# Substitutions in a nanobody against an AbiEii/AbiGii family protein

The target was a nucleotidyl transferase of the AbiEii/AbiGii toxin family, from the Bacteroidota/Chlorobiota group. Every structure and effect reported here was computed, not measured.

Target sequence: MTEFDQNVLAFIRACGDRDVKMLMVGGTAVNFHGYKRHSADVDFWIDISEENLMNLKAALLDIGFEFEQFPEEVYKARQNISVKISPEMELELITAFNLDKSFNEAYRSSEVVTIDDTCSYRVIGLDDLISNKQRSARPKDLLDIQVLKQIHH

Starting nanobody: QLQLVETGGGLVKPGGSLRLSCVVSGFTSGLRIMAWVRQAPGKELEWVSDINPKLGNTYYADSVKGRFTISTDNAKNTLYLQMSSLKPEDTAVYYCARRSGLSFSDLDYWGQGTQVTVSS

The two are predicted to dock like this:
Amino acid sequence: MTEFDQNVLAFIRACGDRDVKMLMVGGTAVNFHGYKRHSADVDFWIDISEENLMNLKAALLDIGFEFEQFPEEVYKARQNISVKISPEMELELITAFNLDKSFNEAYRSSEVVTIDDTCSYRVIGLDDLISNKQRSARPKDLLDIQVLKQIHH
Amino acid sequence: QLQLVETGGGLVKPGGSLRLSCVVSGFTSGLRIMAWVRQAPGKELEWVSDINPKLGNTYYADSVKGRFTISTDNAKNTLYLQMSSLKPEDTAVYYCARRSGLSFSDLDYWGQGTQVTVSS
Repeated sequence: MTEFDQNVLAFIRACGDRDVKMLMVGGTAVNFHGYKRHSADVDFWIDISEENLMNLKAALLDIGFEFEQFPEEVYKARQNISVKISPEMELELITAFNLDKSFNEAYRSSEVVTIDDTCSYRVIGLDDLISNKQRSARPKDLLDIQVLKQIHH
Repeated sequence: QLQLVETGGGLVKPGGSLRLSCVVSGFTSGLRIMAWVRQAPGKELEWVSDINPKLGNTYYADSVKGRFTISTDNAKNTLYLQMSSLKPEDTAVYYCARRSGLSFSDLDYWGQGTQVTVSS
């Protein structure tokens, strides 16, 4: 929980302040659900509604990232947003997540994590995380599924 | 139009100090994330330092940690690099640059550079 780089925390806080809807996914979500293994990336699944992308742009500006607009392919869920938030850290903001649920459905079943009185974030629910990894089915994903099912059974 | 102008370079003896300045003009809403990058004779560009003025975070290459300090004066739209304990290997042209974009752009505007020479 408190293992985040200070720049990742600043991003999470700025997004909360702007009411950006997003879900932590990937390796850090695996860590949240109890399988503590190394994860080099921090990934978020983001809602691509125009309102949410407008709020995301405002949040990024709040932490010093100014740009004219997202590429058109982002609005079509054909391109992710990569943010180099420090010289050593990149975030991946995923626009098309491989799951049989809409963003809003997954968001409603997500876990809320409180960092402090003014900062919280959401993590993809366990079942949805497993479903996503089953669909990608890389060897790393299959191991993640196996360990997560053992922990939560 | 955005312009970046470095000053403060010169000749200095090993162990000496120098302060570089970078004045940013054409900017209407404060400084963005800024960097110092250098190029020694016959070598490729080397990243030196970044600063995020909104968060106050600073970052340094291992080769300069503890000797160089990046800072800003937002009221003057000016970026500084305070260099101390200078070594001959710090000899380079020093550029200030602005970070821009998210996905495809790392450094989009550059100054013309200022020469720093560390020699006996």

Numbering is sequential along each chain and follows no antibody scheme.

In the starting model, CDR1 residue R32 formed a salt bridge with target E66, while I33 lay against target G64 and F65. In CDR2, N52 hydrogen-bonded to the backbone of target I63, K54 met target G64, and L55 covered target A10 and I63, both in helices. Binder N57 and Y59 hydrogen-bonded to target N7, with Y59 also resting on target S86 and P87. From CDR3, L102 reached target F67 and V83.

## Trial 1: R32K/L102Y

Edited by R32K/L102Y, the nanobody was predicted to bind far less strongly. Binder R32 had paired with target E66, and L102 had sat against the nonpolar target F67 and V83. Lysine keeps the charge but has less reach, and tyrosine adds bulk and a hydroxyl. Either could have mattered, but the variant could not be placed reliably. The starting design remained the incumbent.

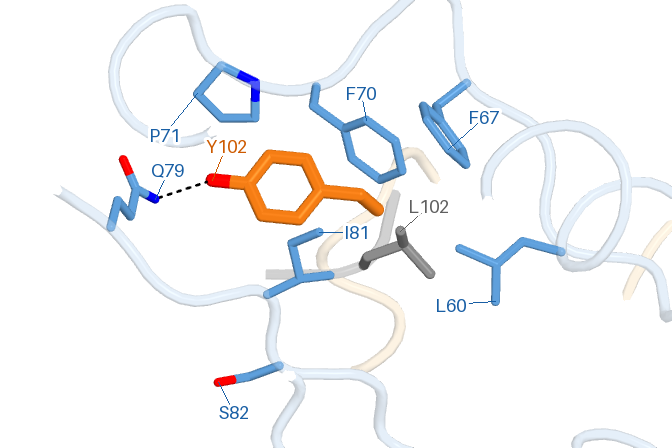
Binder L102Y, with the old side chain gray, the new one orange and target residues, including F67, F70 and I81, blue. In every panel, a dashed line is a polar contact in that particular model; only those that persist from model to model count as bonds in the text.

## Trial 2: I33P/L102R

The expectation from modelling was that I33P/L102R greatly weakened binding. No dependable complex emerged. Proline removes a backbone NH where binder I33 had met target G64 and F65, and arginine puts a charge where L102 had touched target F67 and V83. Both were plausible causes, and neither was kept.

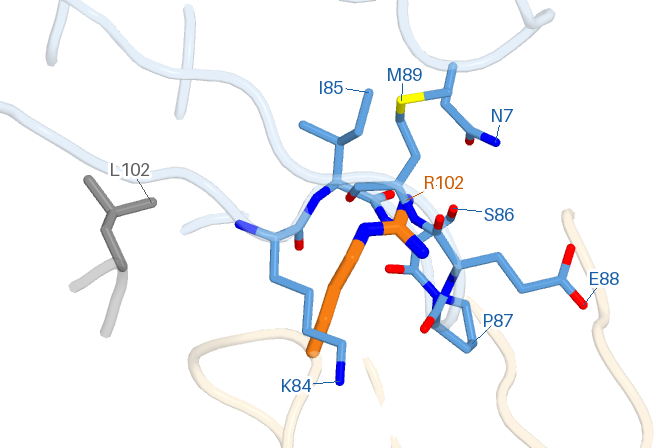
Binder L102R, with the variant laid onto the earlier pose, near target N7, K84, P87 and E88.

## Trial 3: D50Y/F104H

Put simply, D50Y/F104H left the modelled nanobody sticking about as before. In CDR2, Y50 leaned on target P87, which aspartate had only grazed. In CDR3, H104 hydrogen-bonded to target E90, whereas phenylalanine had lacked a steady partner. Binder R99 also gained contacts with target F65 and the K84 backbone. The contacts did not explain the lack of improvement, and the incumbent stayed.

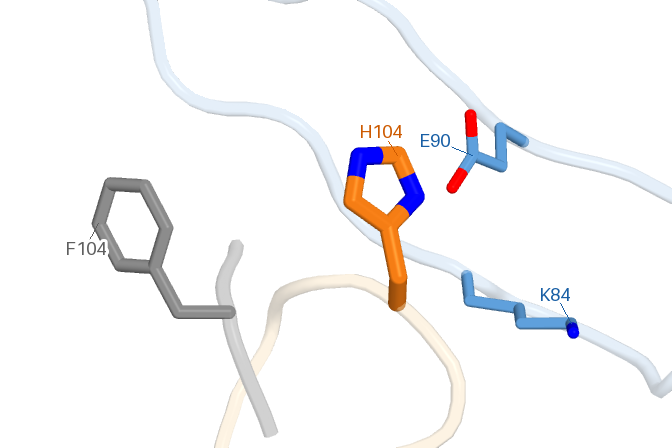
Binder F104H, with the old binder laid onto the new pose, beside target K84 and E90.

## Trial 4: L55D/D106G

With L55D/D106G, predicted binding was far weaker, and the pair was dropped. The variant had no trustworthy pose. Binder L55 had covered target A10 and I63, while D106 in CDR3 had made no stable contact. A carboxylate facing that nonpolar patch seemed the likelier problem, although glycine could also have loosened CDR3.

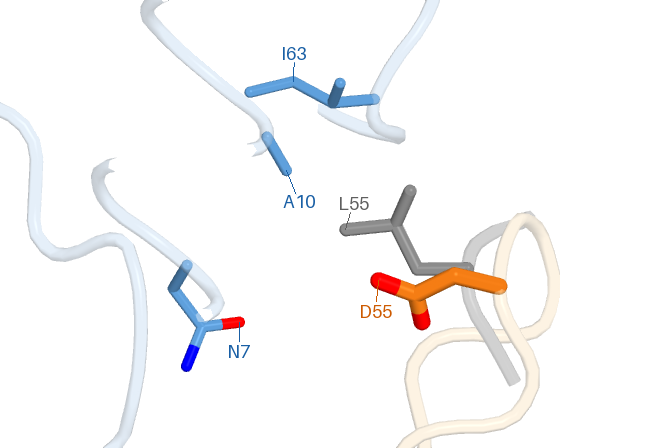
Binder L55D, with the variant laid onto the earlier pose, near target N7, A10 and I63.

## Trial 5: R32T/S100G

The computed estimate was that R32T/S100G strengthened binding. Binder T32 settled against target G64, giving up the salt bridge to target E66, which binder R98 took over. Binder K54 also gained target I63. Position 100 in CDR3 only brushed target E66 before and after. The smaller residues may have made room for R98, though their effects were not separated. This variant became the incumbent.

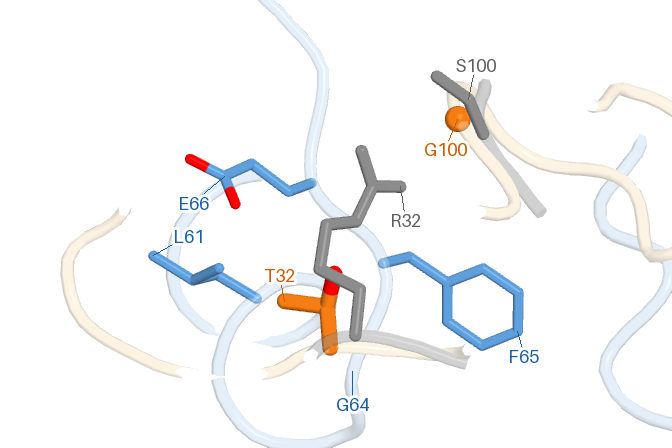
Binder R32T/S100G beside target L61, G64, F65 and E66.

## Trial 6: N57F/S105I

In short, N57F/S105I was predicted to make the nanobody stick more tightly. Binder position 57 traded its hydrogen bond to target N7 for ring packing against Q6 and N7 on the target helix. In CDR3, I105 reached target F67, where serine had made no lasting contact. Added nonpolar contact at either site could explain the gain. Both substitutions were carried forward.

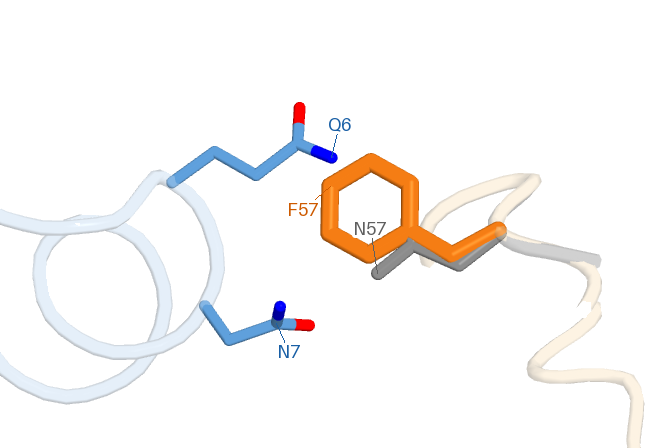
Binder N57F beside target Q6 and N7.

## Trial 7: T32Y/F57N

Once edited by T32Y/F57N, the nanobody was expected to bind far less strongly. In the incumbent, T32 now lay against target E66 and F57 against target Q6 and N7, but the variant's placement was uncertain. Earlier designs had docked with N57, so suspicion fell mainly on the bulky tyrosine in CDR1. The incumbent was retained.

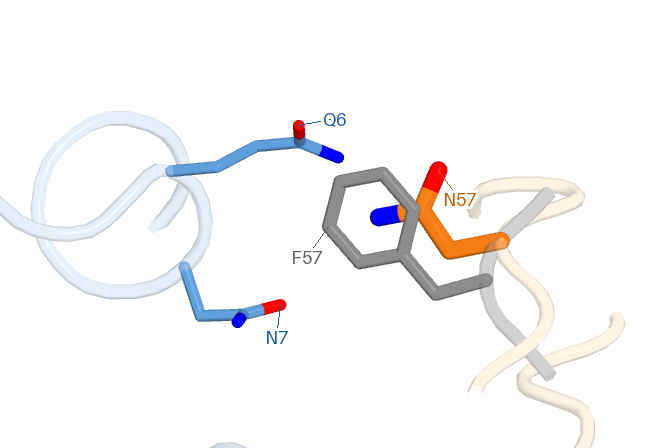
Binder F57N beside target Q6 and N7.

## Trial 8: T32I/L55G

The prediction was that T32I/L55G sharply weakened binding, and it was set aside. No reliable pose was available to inspect. Isoleucine removed the binder's hydroxyl near target E66, and glycine removed the side chain covering target A10 and I63. Together with trial 4, this suggested a need for L55, though it was never changed alone.

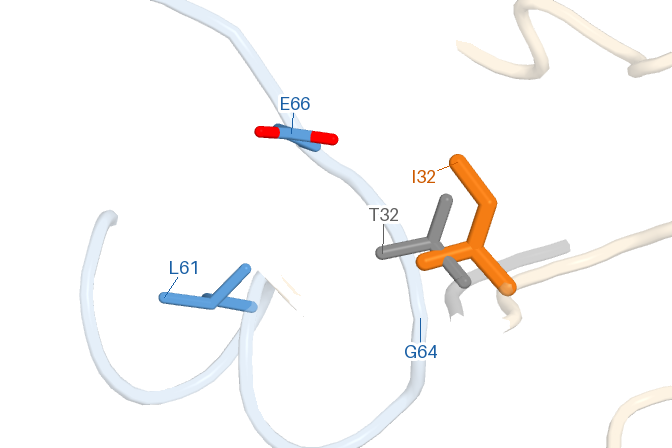
Binder T32I near target L61, G64 and E66.

## Trial 9: R98S/L102F

Put simply, R98S/L102F loosened the predicted grip. Binder R98 had hydrogen-bonded to the backbone of target E66, and the short serine found no partner. Binder F102 kept target F67 but exchanged target F65 and V83 for F70, P71 and I81. Binder L55 lost target A10, while K54 gained a hydrogen bond to the target L61 backbone. Either the missing arginine or the shifted packing may have been costly. Neither substitution was kept.

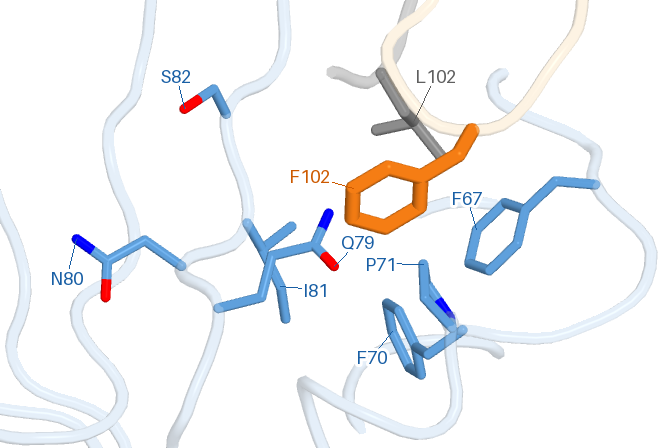
Binder L102F among target F67, F70, P71 and I81.

## Trial 10: F57N/F104N

Carrying F57N/F104N, the nanobody was predicted to bind less strongly. Binder N57 recovered its hydrogen bond to target N7 in place of the ring packing. The incumbent's F104 had nestled against target F67, F70, P71 and I81, whereas N104 merely skimmed target Q79. Small amides apparently could not replace the aromatic surface, and the incumbent stood.

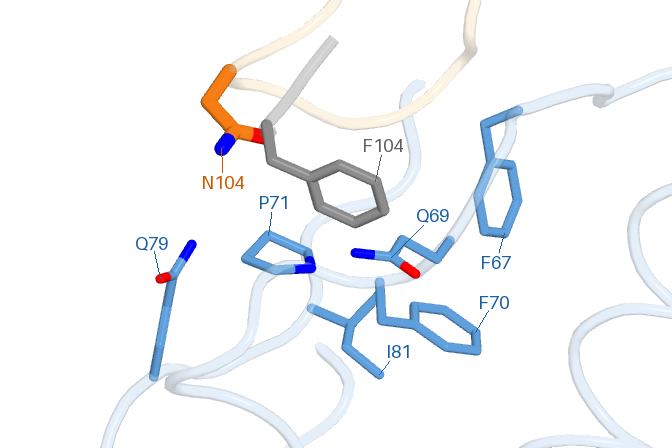
Binder F104N near target F67, F70, P71, Q79 and I81.

## Trial 11: G101A/F104L

Modelling suggested that G101A/F104L weakened binding. Binder G101 had made a backbone hydrogen bond with K84 in a target strand, but A101 touched target F65 and F67 instead. Its neighbor L102 lost target F65 and V83. Binder L104 left the target patch around F70 and only grazed Q79. The added methyl may have displaced CDR3, or the lost ring may have unseated it. The pair was discarded.

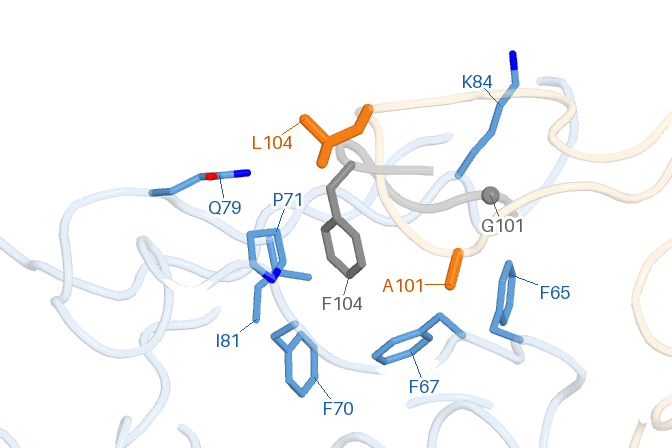
Binder G101A/F104L with target F65, F67, F70, Q79 and K84.

## Trial 12: G101D/Y109N

In brief, G101D/Y109N made the modelled nanobody stick less tightly. Binder D101 lost the backbone bond to target K84 and sat at the fringe of target E66, a like charge. Binder K54 swapped target I63 for the L61 backbone, and binder F57 gained target A10. Position 109 had no steady contact in either form, which pointed tentatively to the loss of glycine. The incumbent was unchanged.

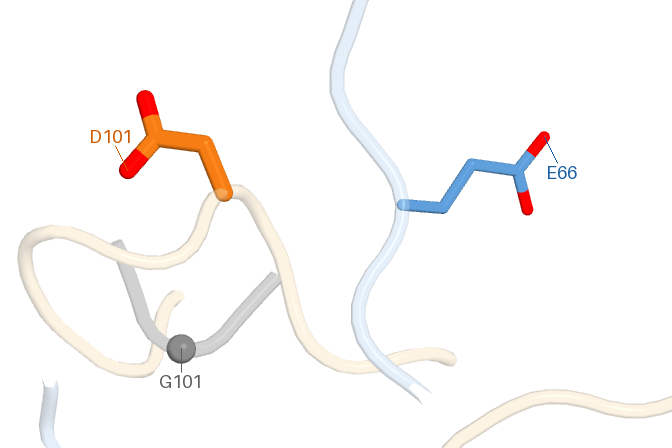
Binder G101D, with the old binder laid onto the new pose, near target E66.

## Trial 13: I33F/F57Y

With I33F/F57Y, the nanobody was expected to bind less strongly. Binder F33 kept target F65 and replaced its packing against target G64 with a backbone hydrogen bond. Binder Y57 met target Q6 and N7 as phenylalanine had. These contacts did not clearly explain the decline, although a ring at 33 may have been too large. Neither substitution went forward.

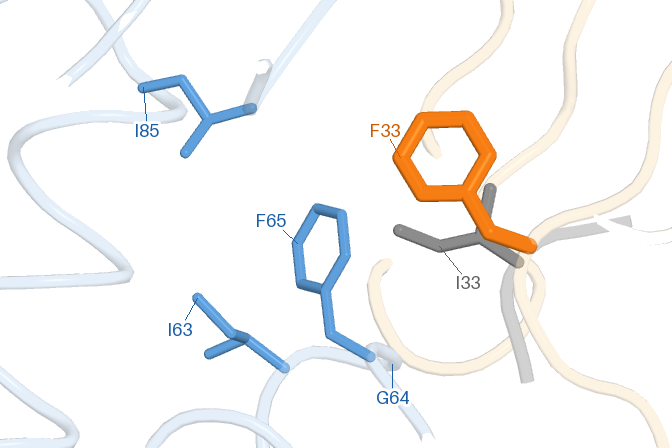
Binder I33F beside target I63, G64, F65 and I85.

## Trial 14: R98N/S103K

The forecast was that R98N/S103K weakened binding. Binder N98 lost the arginine's hydrogen bond to the target E66 backbone. Binder K103 preserved backbone pairing and packing with target S82 but lacked serine's additional bond to that backbone. A short hydroxyl probably suited this strand better, though the loss at 98 could equally have been responsible. The incumbent stayed.

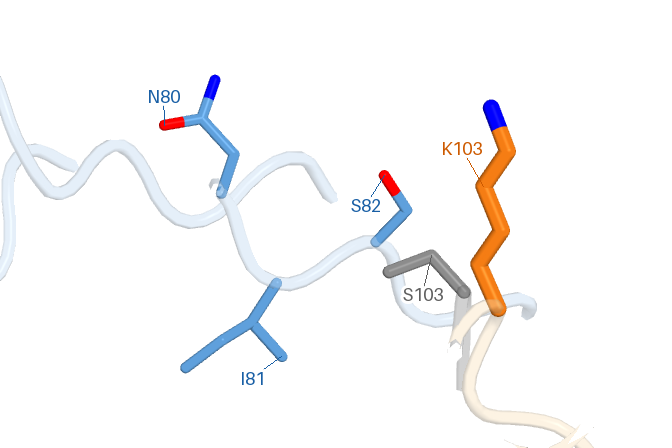
Binder S103K beside target N80, I81 and S82.

## Trial 15: T32R/I33V

Put simply, T32R/I33V tightened predicted binding. Restored binder R32 formed a salt bridge with target E66 and also lay along target L61 and G64. Binder V33 kept target G64 and F65 and added a backbone hydrogen bond to G64, perhaps because its smaller side chain allowed a closer approach.

In CDR3, S103 gained a hydrogen bond to target E90, D106 gained a salt bridge to target K84, and L102 moved from target F65 and V83 to F70. Arginine's return suggested that its removal had not necessarily driven the gain in trial 5. This variant became the incumbent.

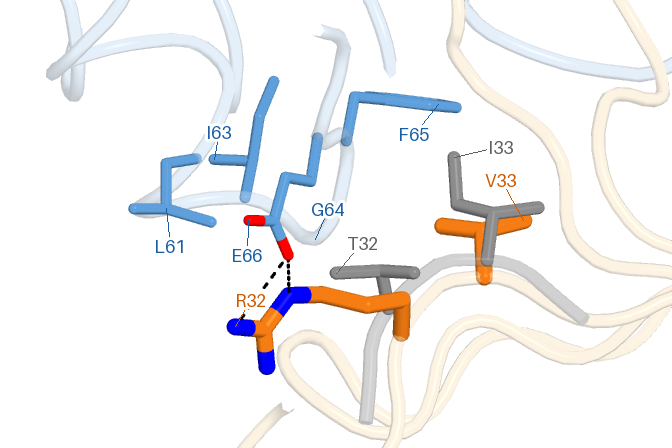
Binder T32R/I33V with target L61, I63, G64, F65 and E66.

## Trial 16: R32K/R99I

Edited by R32K/R99I, the nanobody was predicted to bind far less strongly, and the pair was rejected. No credible pose remained. Binder R32 had engaged target L61, G64 and E66, and binder R99 had rested on target F65 close to the like-charged K84. Any relief of that repulsion was apparently outweighed. Lysine at 32 had also featured in the steep drop of trial 1, but was never tested alone.

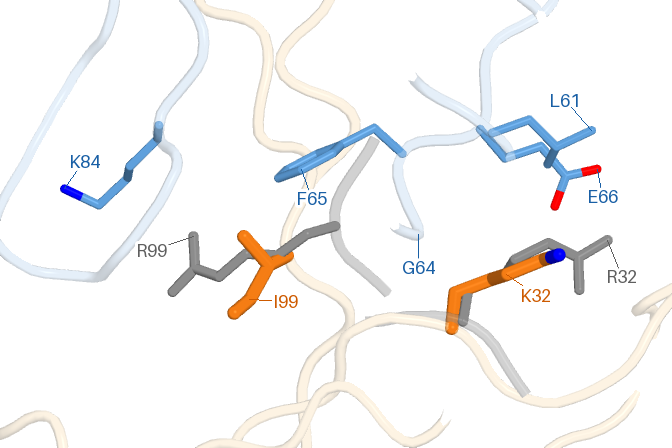
Binder R32K/R99I near target L61, G64, F65, E66 and K84.

## The final design

The best design came from trial 15. It differed from the start by I33V/N57F/S100G/S105I and was predicted to bind far more strongly, with a confidently modelled interface.

Final sequence: QLQLVETGGGLVKPGGSLRLSCVVSGFTSGLRVMAWVRQAPGKELEWVSDINPKLGFTYYADSVKGRFTISTDNAKNTLYLQMSSLKPEDTAVYYCARRGGLSFIDLDYWGQGTQVTVSS

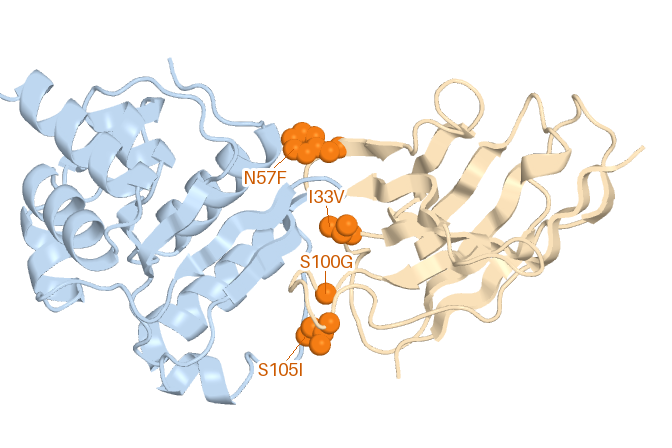
The final complex, with the target pale blue, the binder pale orange and side chains that differ from the start as orange spheres.

## What the predictions favor

Along the target's G64–E66 loop, the predictions favored a compact, branched valine at binder position 33 and long, basic arginines at 32 and 98 to pair with E66. Threonine at 32 was also workable, and binder R99 lay against target F65. On the target helices, they favored nonpolar CDR2 side chains: L55 over target A10 and I63, and F57 against target Q6 and N7. Binder W47, D50 and Y59 surrounded target P87.

In CDR3, they favored glycine at 101 and serine at 103 for backbone pairing with target K84 and S82, supported by the salt bridge from binder D106. Hydrophobic L102 and aromatic F104 suited the target's F67, F70 and P71 patch. Binder G100 and I105 arrived in favorable pairs but had no steady contact in the final model, so their roles remained uncertain.

The predictions disfavored variants with lysine, tyrosine or isoleucine at binder position 32, proline or phenylalanine at 33, shorter residues at 98 or 99, or the tested replacements of L55, G101, L102 and S103. Variants lacking an aromatic ring at 104 also fared worse. Because every trial paired its substitutions, these preferences for individual positions remain inferences.